Engineer: The target is a universal stress protein from Bacillota: MYNKILLATDGSEHSIRAASHAISLAQVDNGMIDIVYVVDGETSKSDVLHSVDKYEVKKEREEMLQPIKMKIESAGIASELHLLHGEPGPTIVEFANENHYDLVVVGSRGLNKLQTLVIGSVSHKVMKRVDCPVLVIK

The starting minibinder is: DEDDEGLSPKERRFRRLLRAVLRVFERLGREEEEEKGEDIVETMILKQRKNDDDDNPVYLVVDATFRKGELRWRERVVQ

Predicted complex (target, then binder):
Amino acid sequence: MYNKILLATDGSEHSIRAASHAISLAQVDNGMIDIVYVVDGETSKSDVLHSVDKYEVKKEREEMLQPIKMKIESAGIASELHLLHGEPGPTIVEFANENHYDLVVVGSRGLNKLQTLVIGSVSHKVMKRVDCPVLVIK
Amino acid sequence: DEDDEGLSPKERRFRRLLRAVLRVFERLGREEEEEKGEDIVETMILKQRKNDDDDNPVYLVVDATFRKGELRWRERVVQ
């Protein structure tokens, strides 16, 4: 049912629960999971201003995401890690639609308190604009 | 599935996704309860596949609890 899953992550603990759902769903159909992490434009500018080695910044981000990638692979699921640059919501939407994923799974943190259903702006934009089904884990 | 009777194809796909997600939550919750003895609570939000006819997407908010070996959940529709 879900053969090609995109996991949008910020590397946080909430992403681990989202990854667990994605893994279990992918296992039903021997699917695959790609991981996307978006470096915000503001963060990218800060990294350049405080670091002269883009390779070291990329390596640091990949290492931060290794626990999730290893969890997916230890479950026998093929995965690729994608470090993208831009505004997180629009970038995730464009990537997901261009690569034709069957499901997007995203963890959402820092929600609630304002409304009974309040999700972060990234999760909201993903849910509204991605063509395929979306699952948000809070 | 008998619960799918009378549903459109889109509604059937949405219900299948919900059932799959709840089965996953139950399994993960059972494992966590056995290992740590903790109740597991999770809010999940589902959006069905977008298509050209959807001007106002429908979201399903699911509040799920696994406690003392029992899965309980509530769903509500949000636009």

Analyst: All structures and binding changes here are computed predictions, not laboratory measurements.

Engineer: In the binder, loop residue I40 has no steady target contact, while E42 forms a salt bridge with target R17, hydrogen-bonds to H21 and touches I137. Does I40L/E42H make a better or worse binder?

Analyst: A worse one, by prediction, so the starting design remains the parent. H42 rests against target R17 and I137 without the polar bonds, but neither replacement can be blamed alone.

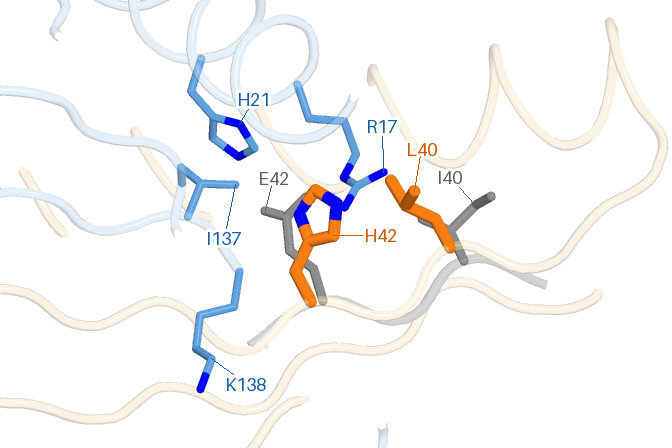
I40L/E42H near target R17, H21, I137 and K138, with old side chains gray, new ones orange and target residues blue. The close-ups each come from a single predicted structure, whose polar contacts are dashed; some don't hold up in repeat predictions, and the text doesn't count them.

Engineer: Q48, on the binder's first strand, only grazes target C132 and P133. Is Q48H worse than the parent?

Analyst: No, it is predicted to be equivalent, and the parent stays. Histidine makes no steady contact, and glutamine probably had little to lose.

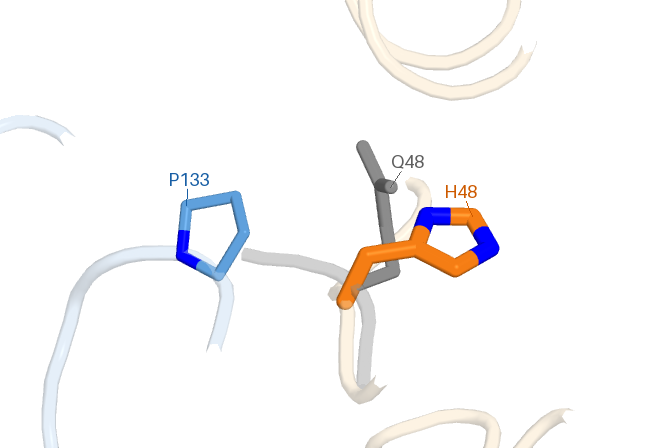
Q48H beside target P133.

Engineer: How does I40V, at that noncontacting binder loop position, alter the interaction?

Analyst: The predicted interaction is enhanced, and this mutant becomes the parent. Valine has no steady target contact either, and binder I45 loses some packing, so the contacts don't explain the gain.

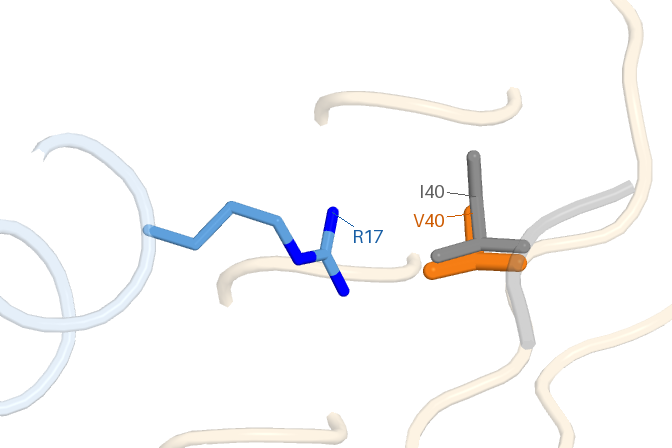
I40V with target R17.

Engineer: A20, on the binder's helix, lightly brushes target L25. Is A20V a gain or a loss?

Analyst: A predicted loss, so alanine stays. Valine packs against L25, but binder V24 loses its contact there. The extra bulk may disturb its neighbor's fit.

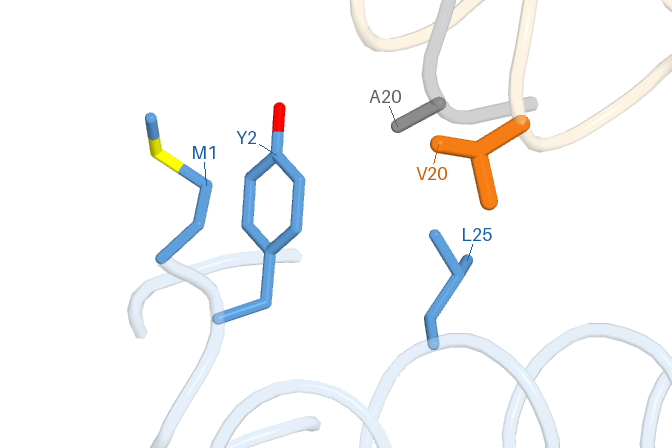
A20V with target M1, Y2 and L25.

Engineer: Binder Q48 still skims target C132 and P133. Does Q48H enhance binding in this parent?

Analyst: No, predicted binding is unaltered, and it isn't kept. Histidine again finds no lasting partner, suggesting this side chain matters little.

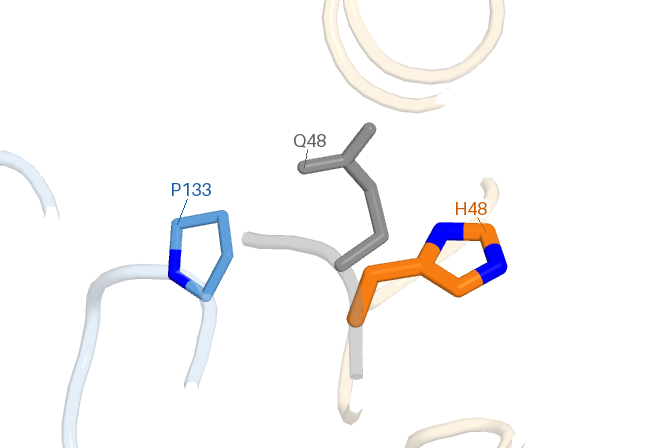
Q48H near target P133.

Engineer: Binder loop residue K50 lies against target D131, their backbones hydrogen-bonded. Claim: K50D binds better than the parent. Agree or disagree?

Analyst: Disagree; it is predicted to bind worse and is dropped. Aspartate loses those contacts, and binder K47 loses its packing with target V134. Repulsion from the negative D131 is a plausible cause.

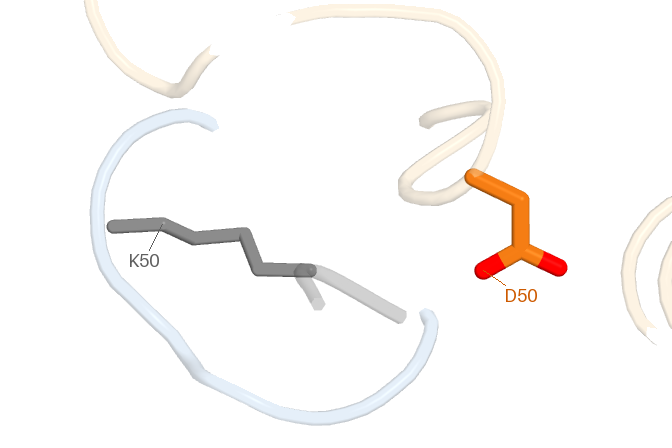
K50D, with the old binder laid onto the new pose.

Engineer: T43, on the binder's first strand, has packing and a backbone hydrogen bond with target K138. Is T43P better or worse?

Analyst: Better in the prediction, and it becomes the parent. Proline only grazes K138, and binder E42 loses its bonds to target R17 and H21. However, binder F14 gains a backbone bond to target Y2, and binder L17 reaches target P133, so the benefit may come from resettling elsewhere.

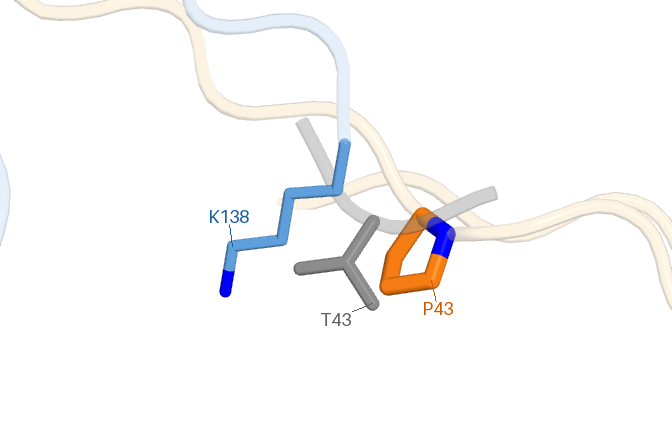
T43P beside target K138.

Engineer: Binder V41 brushes target R17, and the binder's loop residue D54 has no steady contact. Is V41Y/D54P worse than the parent?

Analyst: No, it is predicted to be better, and both replacements carry forward. Neither new residue holds the target, but binder E42 now touches target R17 and regains its bond to H21. The effect may be indirect, and the credit can't be divided.

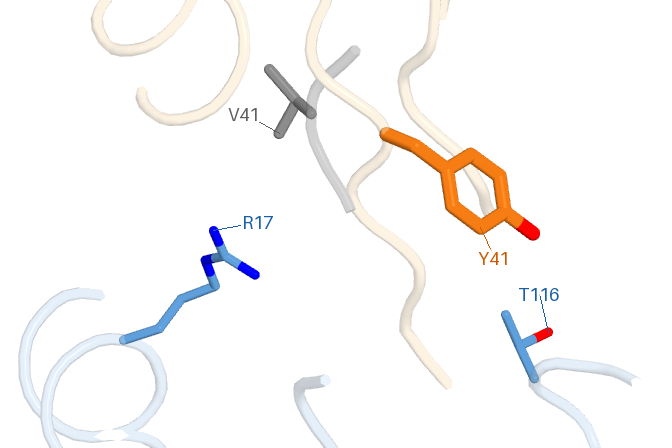
V41Y with target R17 and T116.

Engineer: Binder Q48 now rests on target P133, while V77, on the binder's third strand, has no stable contact. How does Q48H/V77T alter the interaction?

Analyst: It leaves the modelled interaction about the same, so the parent stands. H48 just skims P133 and T77 engages nothing, suggesting that the P133 contact here is dispensable.

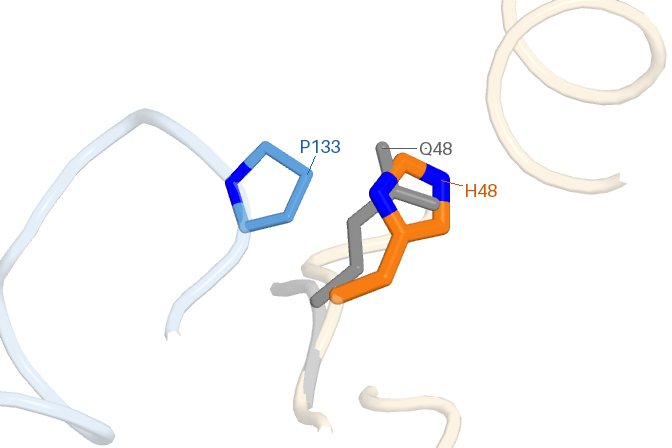
Q48H next to target P133.

Engineer: Is Q48Y, putting a larger ring by target P133, a gain or a loss?

Analyst: A wash, as predicted, and it isn't kept. Tyrosine hardly reaches P133, so the added surface apparently goes unused.

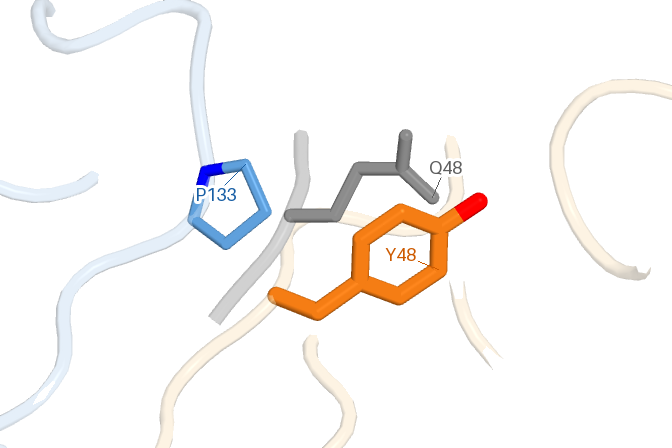
Q48Y beside target P133.

Engineer: V24 on the binder's helix sits against target S24 and L25. Does V24S enhance binding?

Analyst: No, it reduces predicted binding, so valine stays. The serine hydrogen-bonds to target S24 but gives up the packing. A polar bond that competes with water probably can't repay the lost nonpolar contact.

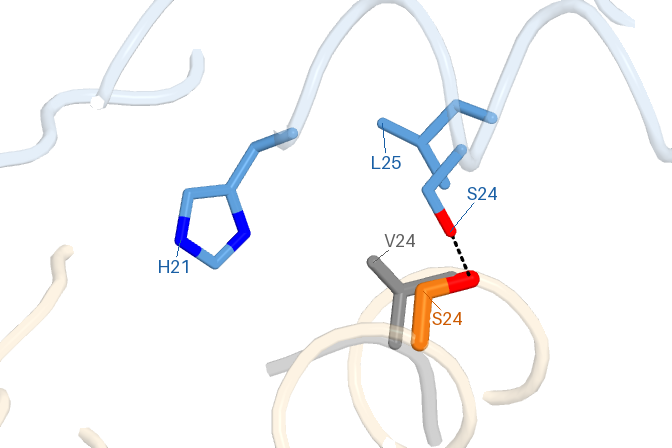
V24S with target H21, S24 and L25.

Engineer: Binder F25 leans on target H21. Binder P43 now has packing and a backbone bond with target K138. Claim: F25H/P43E binds better. Agree or disagree?

Analyst: Disagree; it's computed to be about equal, and neither is kept. H25 hydrogen-bonds to target H21 and E43 adds a salt bridge to K138. Meanwhile binder E32 and E42 lose their bonds to target R17 and H21 respectively, perhaps cancelling the gains.

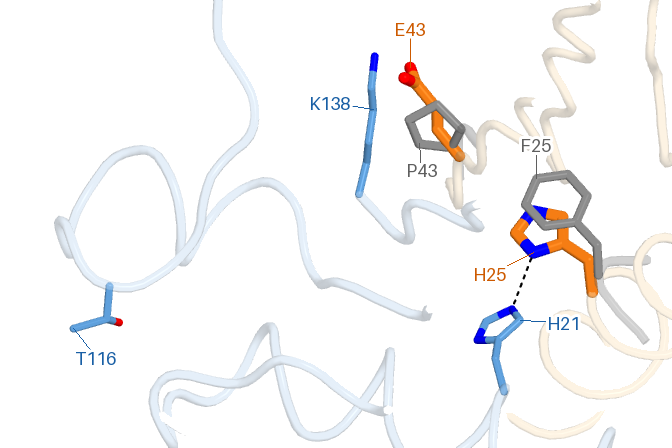
F25H/P43E with target H21, T116 and K138.

Engineer: Binder E42 touches target R17 and hydrogen-bonds to H21. Does E42V make a better or worse binder?

Analyst: Neither; predicted binding stays comparable, and the parent remains. Valine still touches R17, and binder M44 picks up target I137. The hydrogen bond seems expendable in this parent.

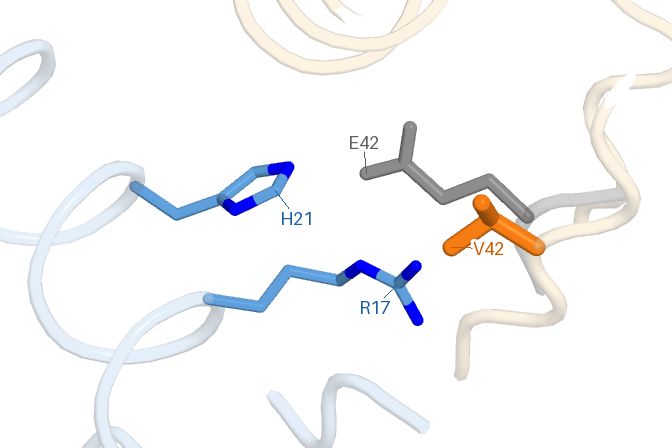
E42V near target R17 and H21.

Engineer: F25S removes the binder's ring from target H21. Is that mutant worse?

Analyst: No, it is modelled as equivalent, and isn't adopted. Serine scarcely meets H21, but binder M44 gains contact with target H21 and I137, which may compensate.

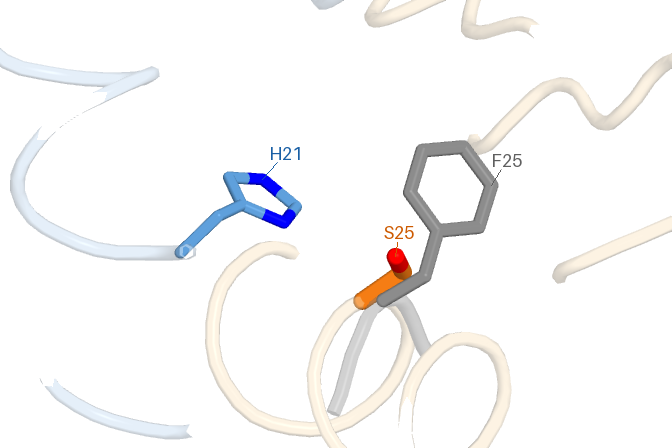
F25S beside target H21.

Engineer: L46, on the binder's first strand, packs against target L135, and binder R76 grazes target L117. How does L46K/R76K alter the interaction?

Analyst: The predicted interaction is greatly diminished, and the mutant is discarded. The pose shifts: K46 takes the backbone bond to target V134 that binder K47 held, binder M44 pairs with target V136, and binder P43 loses its bond to target K138. K76 has no steady contact. The strand seems to slip by one residue, perhaps to keep a charge off L135, though L46K isn't tested alone.

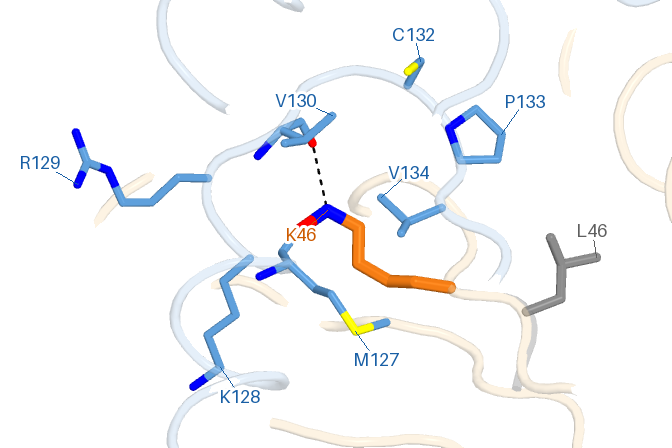
L46K with target M127, V130, V134 and their neighbors.

Engineer: Binder P43 and K47 make backbone bonds with target K138 and V134, and pack against K138 and M127, respectively. Is P43E/K47A a gain or a loss?

Analyst: Seemingly neither in the prediction, so the parent holds. Both backbone bonds survive, alanine still touches M127, and E43 adds a salt bridge to K138. Backbone pairing probably matters more here than the side chains.

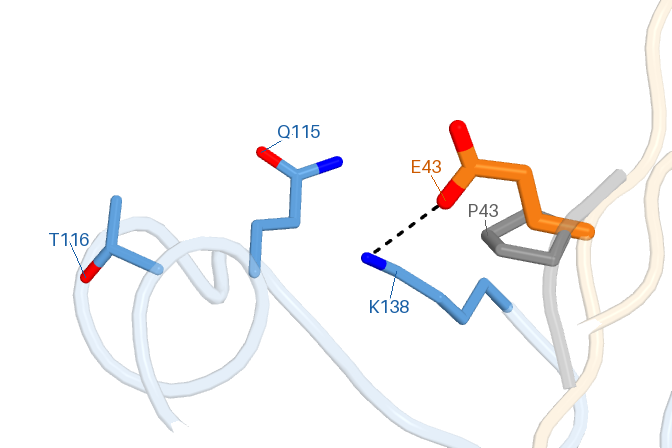
P43E with target Q115, T116 and K138.

Engineer: Y59, on the binder's second strand, hydrogen-bonds to the backbone of target K128, near binder K47's contact with target M127. Does K47A/Y59L enhance binding?

Analyst: No, expected binding is unaltered, and neither carries forward. A47 preserves lysine's contacts, while L59 settles against target M127 and K128. That packing, plus new bonds from binder R49 to the target backbone, may offset the lost hydroxyl.

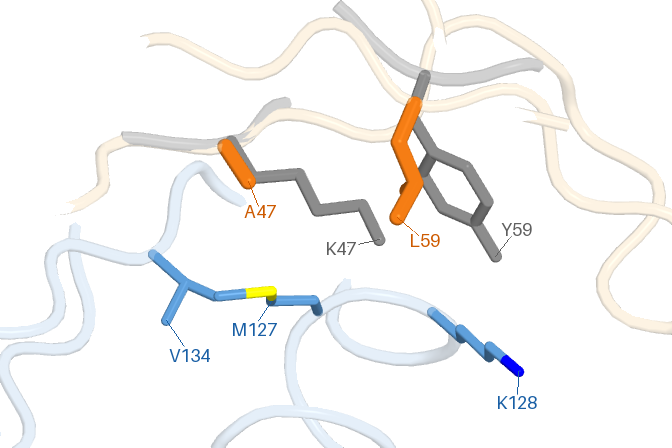
K47A/Y59L with target M127, K128 and V134.

Engineer: Back to binder V24, against target S24 and L25. Claim: V24M binds better. Agree or disagree?

Analyst: Disagree; it is predicted to bind worse, so valine stays. Methionine also reaches target H21, but binder F25 loses that contact and binder L28 loses target S20. The longer chain probably crowds its neighbors.

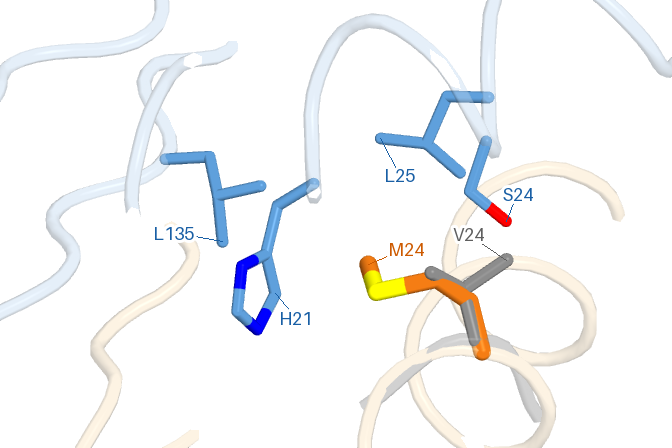
V24M with target H21, S24, L25 and L135.

Engineer: On the binder's helix, R13 hydrogen-bonds to target M1 and Y2 and forms a salt bridge with D102. Binder L17 nestles against target Y2, L103 and P133. Is R13Y/L17Y better or worse?

Analyst: Worse, by prediction, and it is set aside. Y13 merely brushes target M1, Y17 touches only M1 and Y2, and binder F14 loses its backbone bond to target Y2. The lost polar bonds, a poorer fit at 17, or both could be responsible.

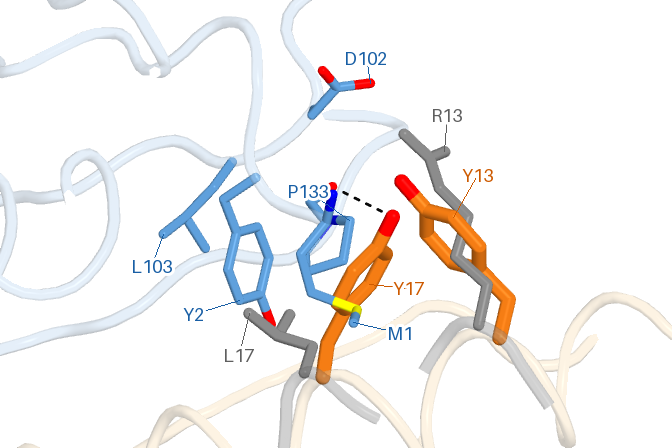
R13Y/L17Y with target M1, Y2, D102, L103 and P133.

Engineer: Which design is best overall?

Analyst: The I40V/V41Y/T43P/D54P mutant, predicted to bind far better than the start, with a confidently modelled interface: DEDDEGLSPKERRFRRLLRAVLRVFERLGREEEEEKGEDVYEPMILKQRKNDDPDNPVYLVVDATFRKGELRWRERVVQ

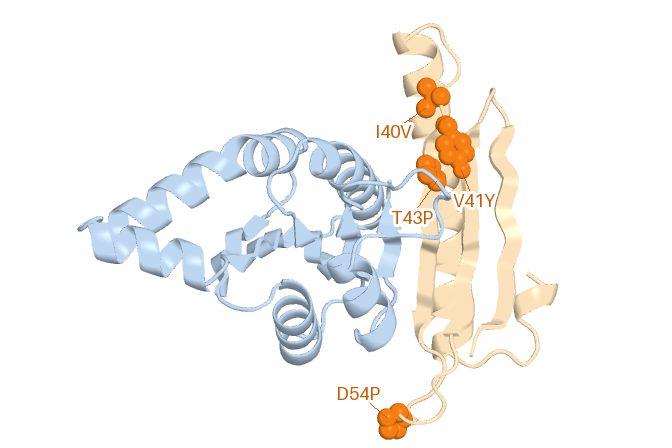
The final complex, with the target pale blue, the binder pale orange and side chains that differ from the start as orange spheres.

Engineer: What does this target want from a binder?

Analyst: The predictions favor a strand whose positions 43, 45 and 47 pair backbone to backbone with target K138, V136 and V134, with nonpolar binder M44 and L46 covering target L135. On the binder's helix, they favor arginine at 13 by target D102, leucine at 17 against target Y2, L103 and P133, and compact nonpolar residues by target L25: alanine at 20 and valine at 24.

They also favor binder V40, P43 and the Y41/P54 pair, apparently for indirect reasons. Binder positions 25, 42, 47, 48 and 59 accept some replacements with no net gain. The predictions argue against more bulk at 20, serine or methionine at 24, aspartate at 50 beside target D131, and the pairs I40L/E42H, R13Y/L17Y and especially L46K/R76K, which disrupts the strand's register.